# Supplementary Note: Stepwise Mutation of a Three-Helix Minibinder Against a Type VI Secretion System Domain Protein

A single phenylalanine, the only one in the contact surface, sits among glutamines, leucines and a methionine on the helical face considered here. The target is a type VI secretion system domain-containing protein from Enterobacteriaceae, and the binder is a minibinder of 88 residues. Everything said here about structure or binding was computed, and none of it was measured at the bench.

Target sequence: PRAAAVQTDEELQAARACFDENGLETALRYLENLPEGDPRNQFHRQFFGAQLLEEAGMVQLAQQQYRMLFKTGLHLMLPEWEPSLLKALEQKLTAEQ

Starting binder sequence: DEEEDRREKIKKAIERIAEEVKKTVKKLAPSGNGDGAEEIMSKILEKILKSLEEEFEDDDDEEVVFNVLWKIILLIVILIKIIKKKKK

Predicted structure:
Amino acid sequence: PRAAAVQTDEELQAARACFDENGLETALRYLENLPEGDPRNQFHRQFFGAQLLEEAGMVQLAQQQYRMLFKTGLHLMLPEWEPSLLKALEQKLTAEQ
Amino acid sequence: DEEEDRREKIKKAIERIAEEVKKTVKKLAPSGNGDGAEEIMSKILEKILKSLEEEFEDDDDEEVVFNVLWKIILLIVILIKIIKKKKK
């Protein structure tokens, strides 16, 4: 089953609502305060946080986060756990070229 | 035990780096230059990432560093917001 993916989707939608209603800081604090989940959840949360940074205009910080996620993910298990997330990271890094 | 010791060492290194970031942001706050703050913080983050990669090249250390880097970015965002808000 995809229980972990469903929980992540709910968390990300709540963070989006925080962002829309209360701004970037509130959304990032919500994500950071979530219970420590498995590494796959952590990657999804941090990727989403980078998207929020980008939407808030902090493009340079977002790019640094995307780069670190990509590098760290290659060293952990991201290609096996979340190949679609790895592809999304590649697209973000290429688009800023 | 060994993992916990390694994580404590990395945590202390990150805390020192976070204090350096805070000091830099406080120097920017009197100027009120919100446009320059983001670029300066991006350069500081780049130096932090490079320093961490040089000190903690072990694969076991990267997972711990990865989790703590999120907190550094959050701190940077909060501090930049404080600078912009105090300037009005």
């Amino acid at each position: 089953p995809r229980a972990a993916a469903v929980q992540t989707d709910e968390e990300l939608q709540a963070a989006r609502a925080c962002f829309d209603e209360n701004g970037l800081e509130t959304a990032l604090r919500y994500l950071e305060n979530l219970p420590e989940g498995d590494p796959r959840n952590q990657f999804h949360r941090q990727f989403f946080g980078a998207q929020l940074l980008e939407e808030a205009g902090m493009v340079q910080l977002a790019q640094q986060q995307y780069r670190m996620l990509f590098k760290t993910g290659l060293h952990l298990m991201l290609p096996e756990w979340e190949p679609s997330l790895l592809k999304a990271l590649e697209q973000k890094l290429t688009a800023e070229q | 035990d060994e993992e916990e010791d390694r994580r404590e060492k990395i945590k202390k290194a990150i805390e020192r780096i976070a204090e350096e970031v805070k000091k830099t942001v406080k120097k920017l706050a009197p100027s009120g230059n919100g446009d320059g703050a983001e670029e300066i913080m991006s350069k500081i983050l780049e130096k932090i990432l490079k320093s961490l990669e040089e000190e903690f090249e072990d694969d076991d250390d990267e997972e711990v560093v990865f989790n703590v880097l999120w907190k550094i970015i959050l701190l940077i965002v909060i501090l930049i917001k404080i600078i912009k808000k105090k300037k009005k």

The phenylalanine is the target's F43. Near it lie the target's Q46, M68, L69 and T72. To one side is a greasy patch built from the target's L24, L28 and L31, edged by the acids E25 and E32. To another is a loop and helix start comprising the target's M58, V59, Q60 and L61. In the starting model, the binder's helix 3 supplied most of the contacts: F66 lay against F43, W70 against Q46 and G49, and L74 and V77 against the leucine patch. Helix 2 added E38 near M58, S42 near Q60, and E53 in a salt bridge with K71. Each step below changed one or two binder residues and was compared with the running best, which at first was this starting design.

## 1. I73->L

Here is the call for I73->L: predicted binding was down. The running best remained the starting design. I73 sits on the binder's helix 3, where it packed against the target's Q65. With leucine there, the model settled on no trustworthy arrangement of the two proteins, so no new contacts can be described. Isoleucine and leucine match in size and polarity, and the contacts do not explain the drop.

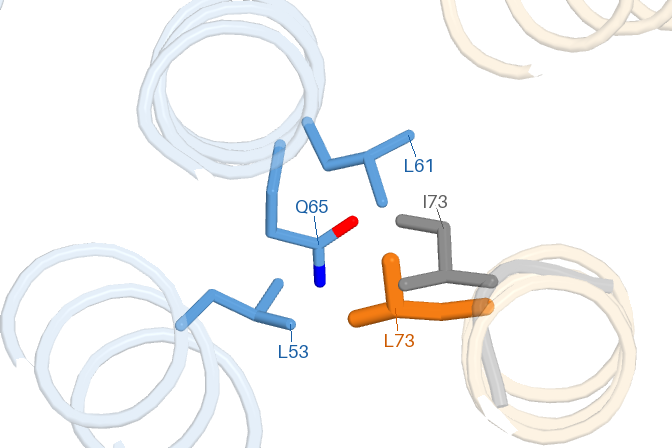
Close-up of I73->L on the binder, with the old side chain in gray, the new one in orange and the target's L53, L61 and Q65 in blue. In every panel, a dashed line is a polar contact in that particular model; the description keeps to bonds found in a majority of the models.

## 2. F66->Q

By the model's reckoning, the F66->Q variant was a stronger binder than the running best, and it became the new one. On helix 3, F66 had rested on the target's F43, Q46, L69 and T72. Q66 instead formed a hydrogen bond with Q46 and lay against M68 and L69. Elsewhere on the binder, W70 gained a hydrogen bond to the target's E32, D59 met H75, and E62 met K71. A likely reason is that an amide can hydrogen-bond with the target's glutamine, which a phenylalanine side chain cannot.

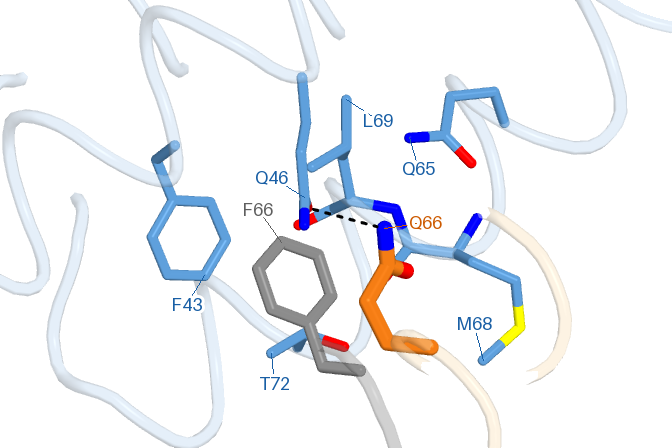
Close-up of F66->Q on the binder, with the target's F43, Q46, Q65, M68, L69 and T72.

## 3. E38->Q + S42->N

E38->Q + S42->N, within the binding region of the binder, disfavored binding to the target in the prediction, and neither mutation was kept. Both residues are on helix 2. E38 had packed on the target's M58, Q60 and L61, and its side chain had hydrogen-bonded to the backbone of L61; S42 had touched Q60. The variant gave no dependable pose, so the fate of those contacts is unknown. The loss of E38's negative charge may have contributed, but the two mutations were not separated.

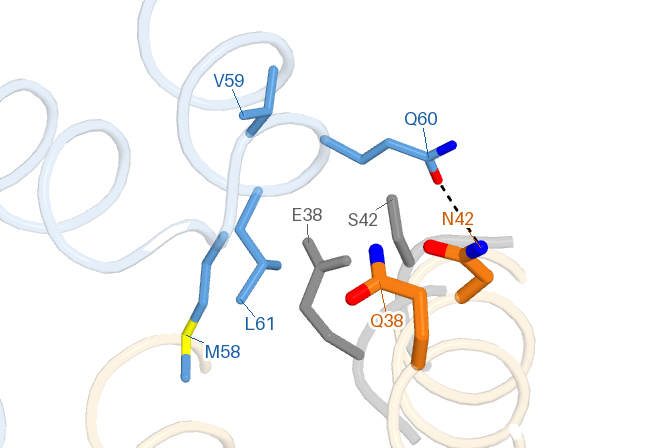
Close-up of E38->Q and S42->N on the binder, with the target's M58, V59, Q60 and L61.

## 4. E62->M + W70->F

Here is the call for E62->M + W70->F: predicted binding was up, and both mutations were carried forward. On helix 3, E62 had lain against the target's K71, whereas M62 lay against T72 and H75. W70 had touched L28, G49 and Q65 and hydrogen-bonded to E32. F70 gave up that hydrogen bond and packed on L28, L31, E32 and Q46. The smaller aromatic ring may have suited the leucine patch better, though the pair was tested only together and the credit cannot be divided.

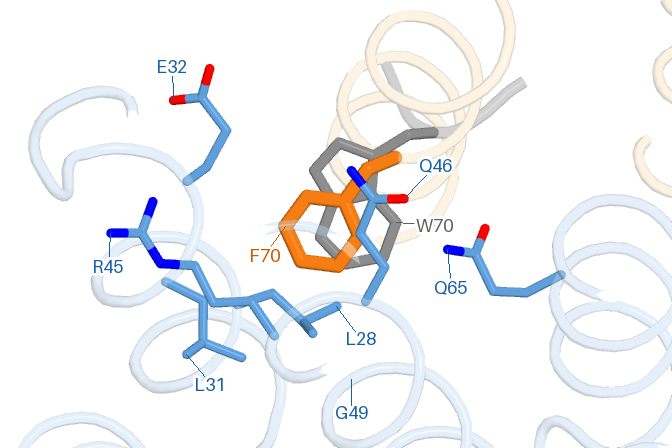
Close-up of W70->F on the binder, with the target's L28, L31, E32, R45, Q46, G49 and Q65.

## 5. Q66->R + I73->T

By the model's reckoning, the Q66->R + I73->T variant was a stronger binder than the running best, which it replaced. Q66 had hydrogen-bonded to the target's Q46 and T72. R66 kept both bonds and also packed on F43 and M68. T73 still touched L53, added L61, and formed a hydrogen bond with Q65, where I73 had only packed. Some contacts went missing nearby: M62 no longer touched H75, nor V65 M68. The longer arginine plausibly reached more of the surface around F43, but the share owed to each mutation is unknown.

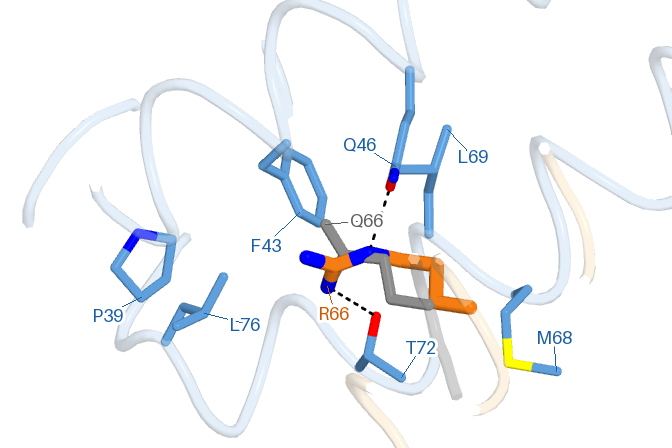
Close-up of Q66->R on the binder, with the target's P39, F43, Q46, M68, L69, T72 and L76.

## 6. K11->R + K81->S

K11->R + K81->S, the second of them within the binding region of the binder, had a neutral influence on predicted binding to the target. The running best was unchanged. K11, on helix 1, had no lasting contact with the target, and neither did R11. K81, near the end of helix 3, had formed a salt bridge with the target's E25; S81 only grazed that residue. The inference is that this charge pair added little to the predicted binding, unless the other mutation masked its loss.

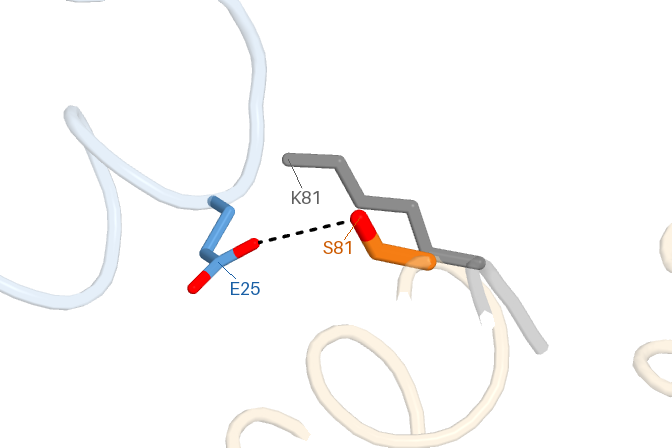
Close-up of K81->S on the binder, with the target's E25.

## 7. E63->D

Here is the call for E63->D: predicted binding was flat, and E63 stayed in the running best. This helix 3 residue had only brushed the target's P39 and L76. D63 was equally light in its touch, skimming T72, H75 and L76, while the binder's E46 picked up a contact with the target's Q64. Both side chains carry the same negative charge and neither was firmly engaged, which probably accounts for the small effect.

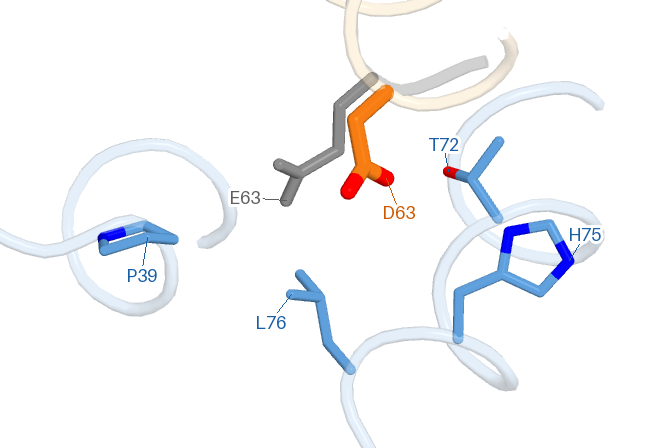
Close-up of E63->D on the binder, with the target's P39, T72, H75 and L76.

## 8. E63->P + I72->G

By the model's reckoning, the E63->P + I72->G variant was a stronger binder than the running best, and both mutations were retained. Their own contacts do not say why. P63 lost even the faint touch of E63 on the target's P39 and L76, and position 72 faced no target residue before or after. The changes appeared in their helix 3 neighbors: M62 moved from the target's M68 to T72, V65 regained M68, and L69 met Q64. Neither mutation can be credited alone.

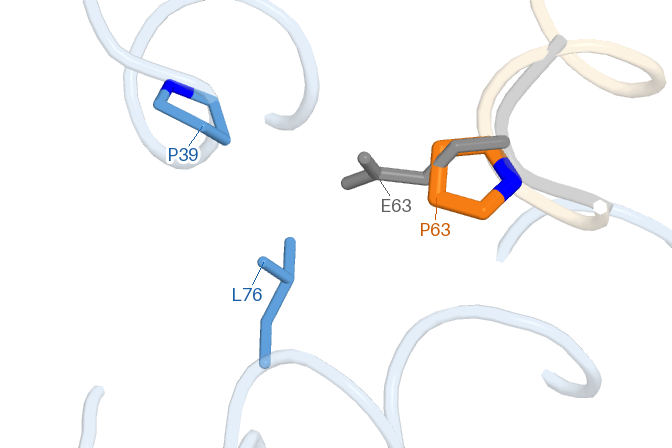
Close-up of E63->P on the binder, with the target's P39 and L76.

## 9. E38->D

E38->D, within the binding region of the binder, disfavored binding to the target in the prediction, so E38 was kept. By this stage E38 packed on the target's M58, Q60 and L61, and its side chain hydrogen-bonded to the backbone of V59, Q60 and L61. D38 showed the same contacts. The one nearby difference was that the binder's S42 exchanged its hydrogen bond with Q60 for simple packing. Aspartate keeps the charge but is shorter, so it may have held this stretch less well.

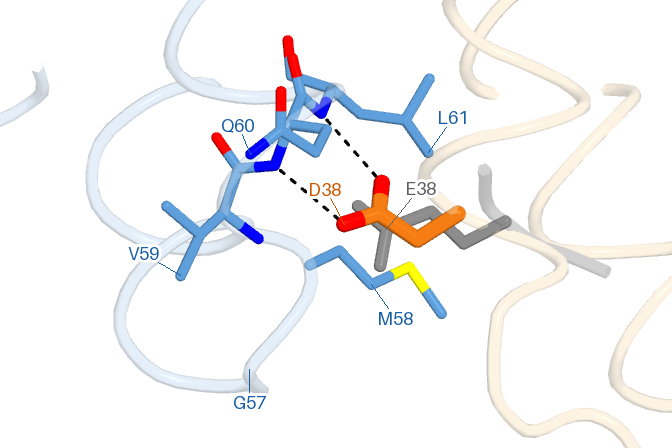
Close-up of E38->D on the binder, with the target's G57, M58, V59, Q60 and L61.

## 10. E38->D + E55->K

Here is the call for E38->D + E55->K: predicted binding was down, and neither mutation was adopted. D38 again reproduced the contacts of E38 with the target's M58 to L61 stretch, and S42 again lost its hydrogen bond to Q60. E55, also on helix 2, had no steady contact with the target, and K55 had none either. The result resembled that of E38->D alone, which suggests that the shorter acid was the main burden and that reversing the charge at position 55 did not relieve it.

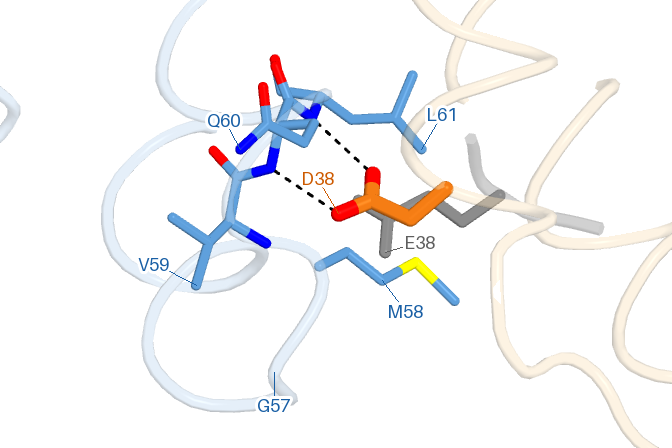
Close-up of E38->D on the binder, from the variant that also carried E55->K, with the target's G57, M58, V59, Q60 and L61.

## 11. E19->K

By the model's reckoning, the E19->K variant was as good a binder as the running best, which was left as it stood. Position 19 is on helix 1, and neither the glutamate nor the lysine maintained contact with the target. A reversal of charge there probably had little to act on.

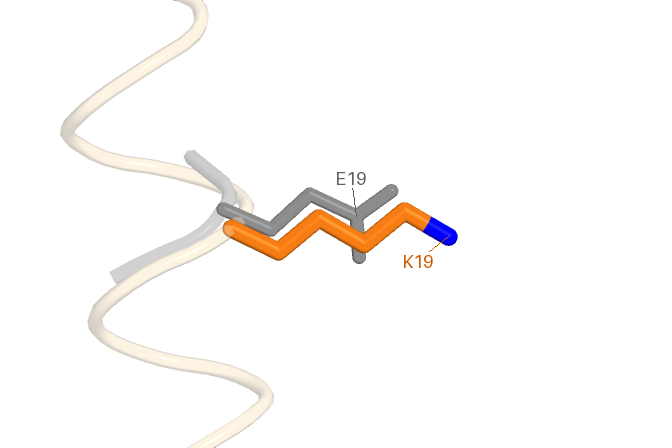
Close-up of E19->K on the binder, with no target residue near enough to be drawn.

## 12. V65->I + L74->Q

V65->I + L74->Q, within the binding region of the binder, strongly disfavored binding to the target in the prediction. The running best kept V65 and L74. On helix 3, V65 had packed on the target's M68, and L74 on L28, R29 and E32. No reliable pose emerged for the variant, so its contacts cannot be compared. Putting a polar amide where leucine had met the target's L28 is a plausible cause, but V65->I was present too and its part is unresolved.

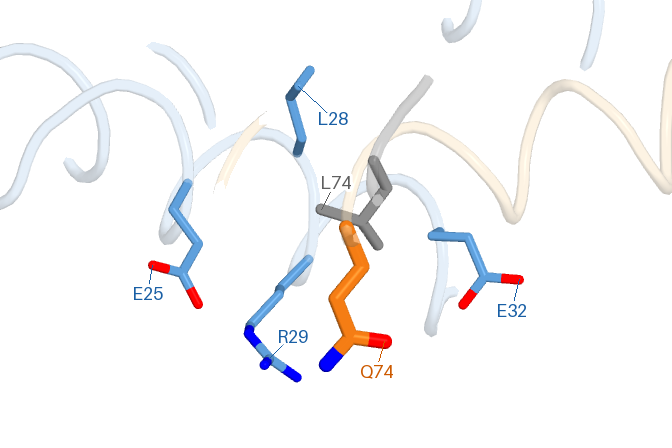
Close-up of L74->Q on the binder, the variant laid onto the earlier design's pose, with the target's E25, L28, R29 and E32.

## 13. E38->L + L69->R

Here is the call for E38->L + L69->R: predicted binding was down sharply, and both mutations were dropped. E38 had bonded to the backbone of the target's V59, Q60 and L61, and L69 had packed on Q64, Q65 and M68. The model again gave no arrangement worth interpreting. Leucine at 38 can neither carry the charge nor make those hydrogen bonds, which may be part of the reason; the arginine at 69 could equally have done harm.

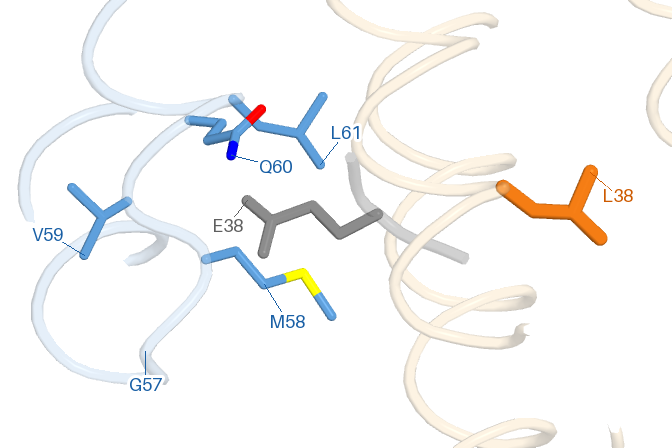
Close-up of E38->L on the binder, the variant laid onto the earlier design's pose, with the target's G57, M58, V59, Q60 and L61.

## 14. D59->P + I76->S

By the model's reckoning, the D59->P + I76->S variant was a stronger binder than the running best and took its place. Both positions are on helix 3, and both kept their partners: P59 lay on the target's H75 as D59 had, and S76 on L61 as I76 had. Around them, P63 gained L76, while S42 lost its hydrogen bond to Q60 and K71 its packing on E32. These mixed changes do not clearly explain the gain, and it cannot be assigned to either mutation.

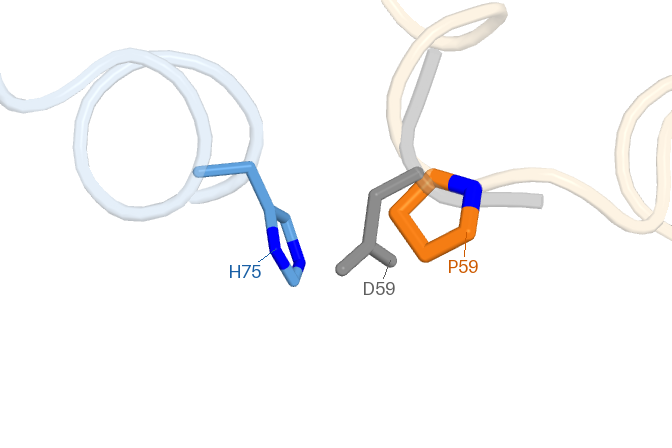
Close-up of D59->P on the binder, with the target's H75.

## 15. F70->M + V77->A

F70->M + V77->A, within the binding region of the binder, strongly disfavored binding to the target in the prediction, and the running best held. F70 had packed on the target's L28, L31, E32 and Q46; V77 had packed on L24, E25, L28 and M58. The variant produced no pose that could be trusted. Methionine lacks the aromatic ring and alanine is smaller than valine, so a poorer filling of the leucine patch is a reasonable inference, with the blame undivided.

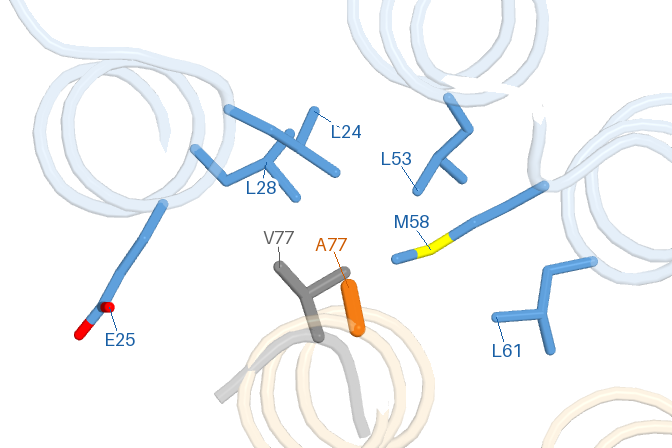
Close-up of V77->A on the binder, with the target's L24, E25, L28, L53, M58 and L61.

## 16. R66->H + N67->T

Here is the call for R66->H + N67->T: predicted binding was down, and R66 and N67 were kept. H66 still hydrogen-bonded to the target's Q46 and T72, added Q65, and packed on M68 and L69, but it no longer reached F43. N67 had hydrogen-bonded to Q46, which T67 merely skimmed. Histidine is shorter than arginine, which may explain the lost contact with F43, although either mutation could have caused the weakening.

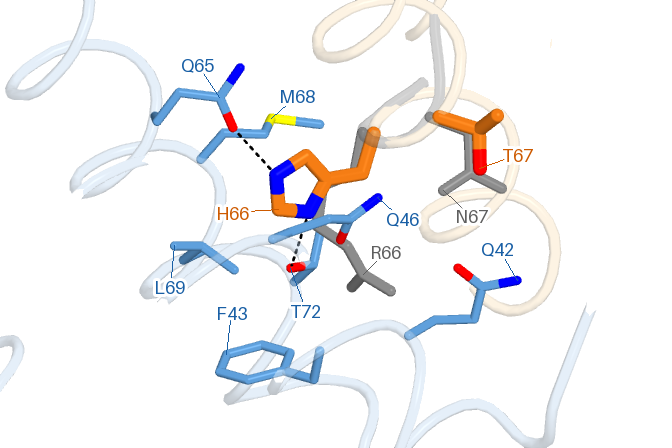
Close-up of R66->H and N67->T on the binder, with the target's Q42, F43, Q46, Q65, M68, L69 and T72.

## 17. E38->I + K71->N

By the model's reckoning, the E38->I + K71->N variant was a much weaker binder than the running best, and it was set aside. I38 barely met the target's Q60 and made none of the backbone hydrogen bonds of E38. N71 only skimmed E32, with which K71 had formed a salt bridge. Contacts from the binder's P63 to L76, R66 to F43 and F70 to L31 also disappeared. Losing a charged side chain at both positions is the likeliest reason, though their separate costs are unknown.

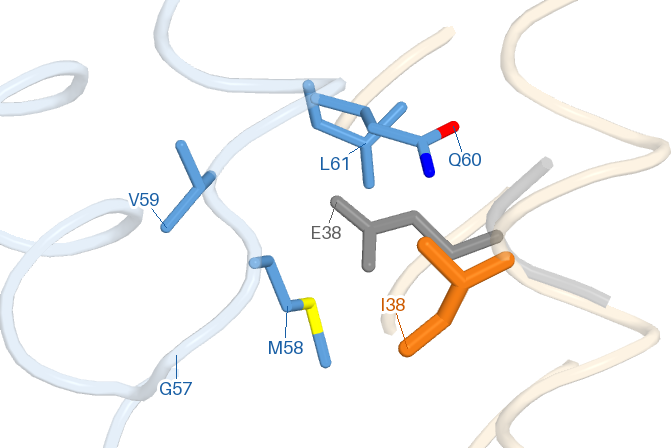
Close-up of E38->I on the binder, with the target's G57, M58, V59, Q60 and L61.

## 18. L45->A

L45->A, within the binding region of the binder, strongly disfavored binding to the target in the prediction, and L45 was retained. This helix 2 leucine had touched the target's L61 and Q64 only lightly. A45 packed on Q64, and its backbone formed a hydrogen bond there. Farther away, P59 lost H75, P63 lost L76 and R66 lost L69. Alanine offers less nonpolar surface, but the local contacts alone do not account for so large a fall.

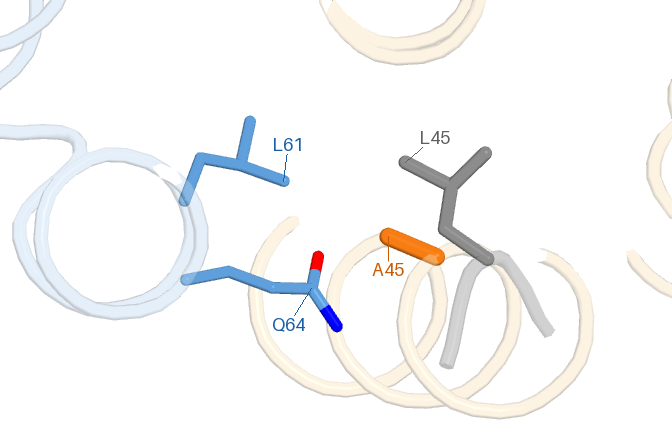
Close-up of L45->A on the binder, with the target's L61 and Q64.

## The final design

The overall best was the variant from step 14, predicted to bind far better than the starting design, with a confidently modelled interface. It carried F66->R, E62->M, W70->F, I73->T, E63->P, I72->G, D59->P and I76->S.

Final binder sequence: DEEEDRREKIKKAIERIAEEVKKTVKKLAPSGNGDGAEEIMSKILEKILKSLEEEFEDPDDMPVVRNVLFKGTLLSVILIKIIKKKKK

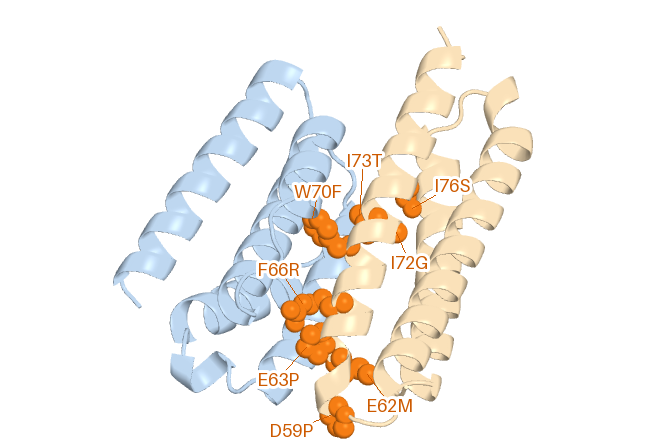
The whole final complex, with the target in pale blue, the binder in pale orange and the side chains that differ from the start as orange spheres.

## What this target wants from a binder

The predictions favored a glutamate at binder position 38, facing the target's M58 to L61 stretch. Glutamine, leucine, isoleucine and aspartate all accompanied weaker predicted binding, though only aspartate was tested alone. Both charge and length seemed to matter.

Around the target's F43 and Q46, they favored a polar side chain with reach at position 66. Glutamine alone improved on phenylalanine, and arginine did well alongside T73, while histidine accompanied a decline alongside T67. N67, bonded to Q46, was best left in place on the present evidence.

Against the target's leucine patch, they favored nonpolar side chains: phenylalanine at 70, leucine at 74 and valine at 77. The evidence came from paired mutations, so each residue's weight is uncertain. The same doubt covers L69 near M68 and K71 opposite E32. L45 was supported more directly, since trimming it alone was predicted to be very costly.

At position 73, leucine alone was unfavorable, while threonine, able to hydrogen-bond with the target's Q65, belonged to an improved pair. Prolines at 59 and 63 also arrived in improved pairs, for reasons the contacts left open.

The predictions gave little weight to the salt bridge from K81 to E25, or to charge at position 19, away from the target. They advised against shortening or neutralizing E38, shrinking L45, and putting polar groups against the leucine patch.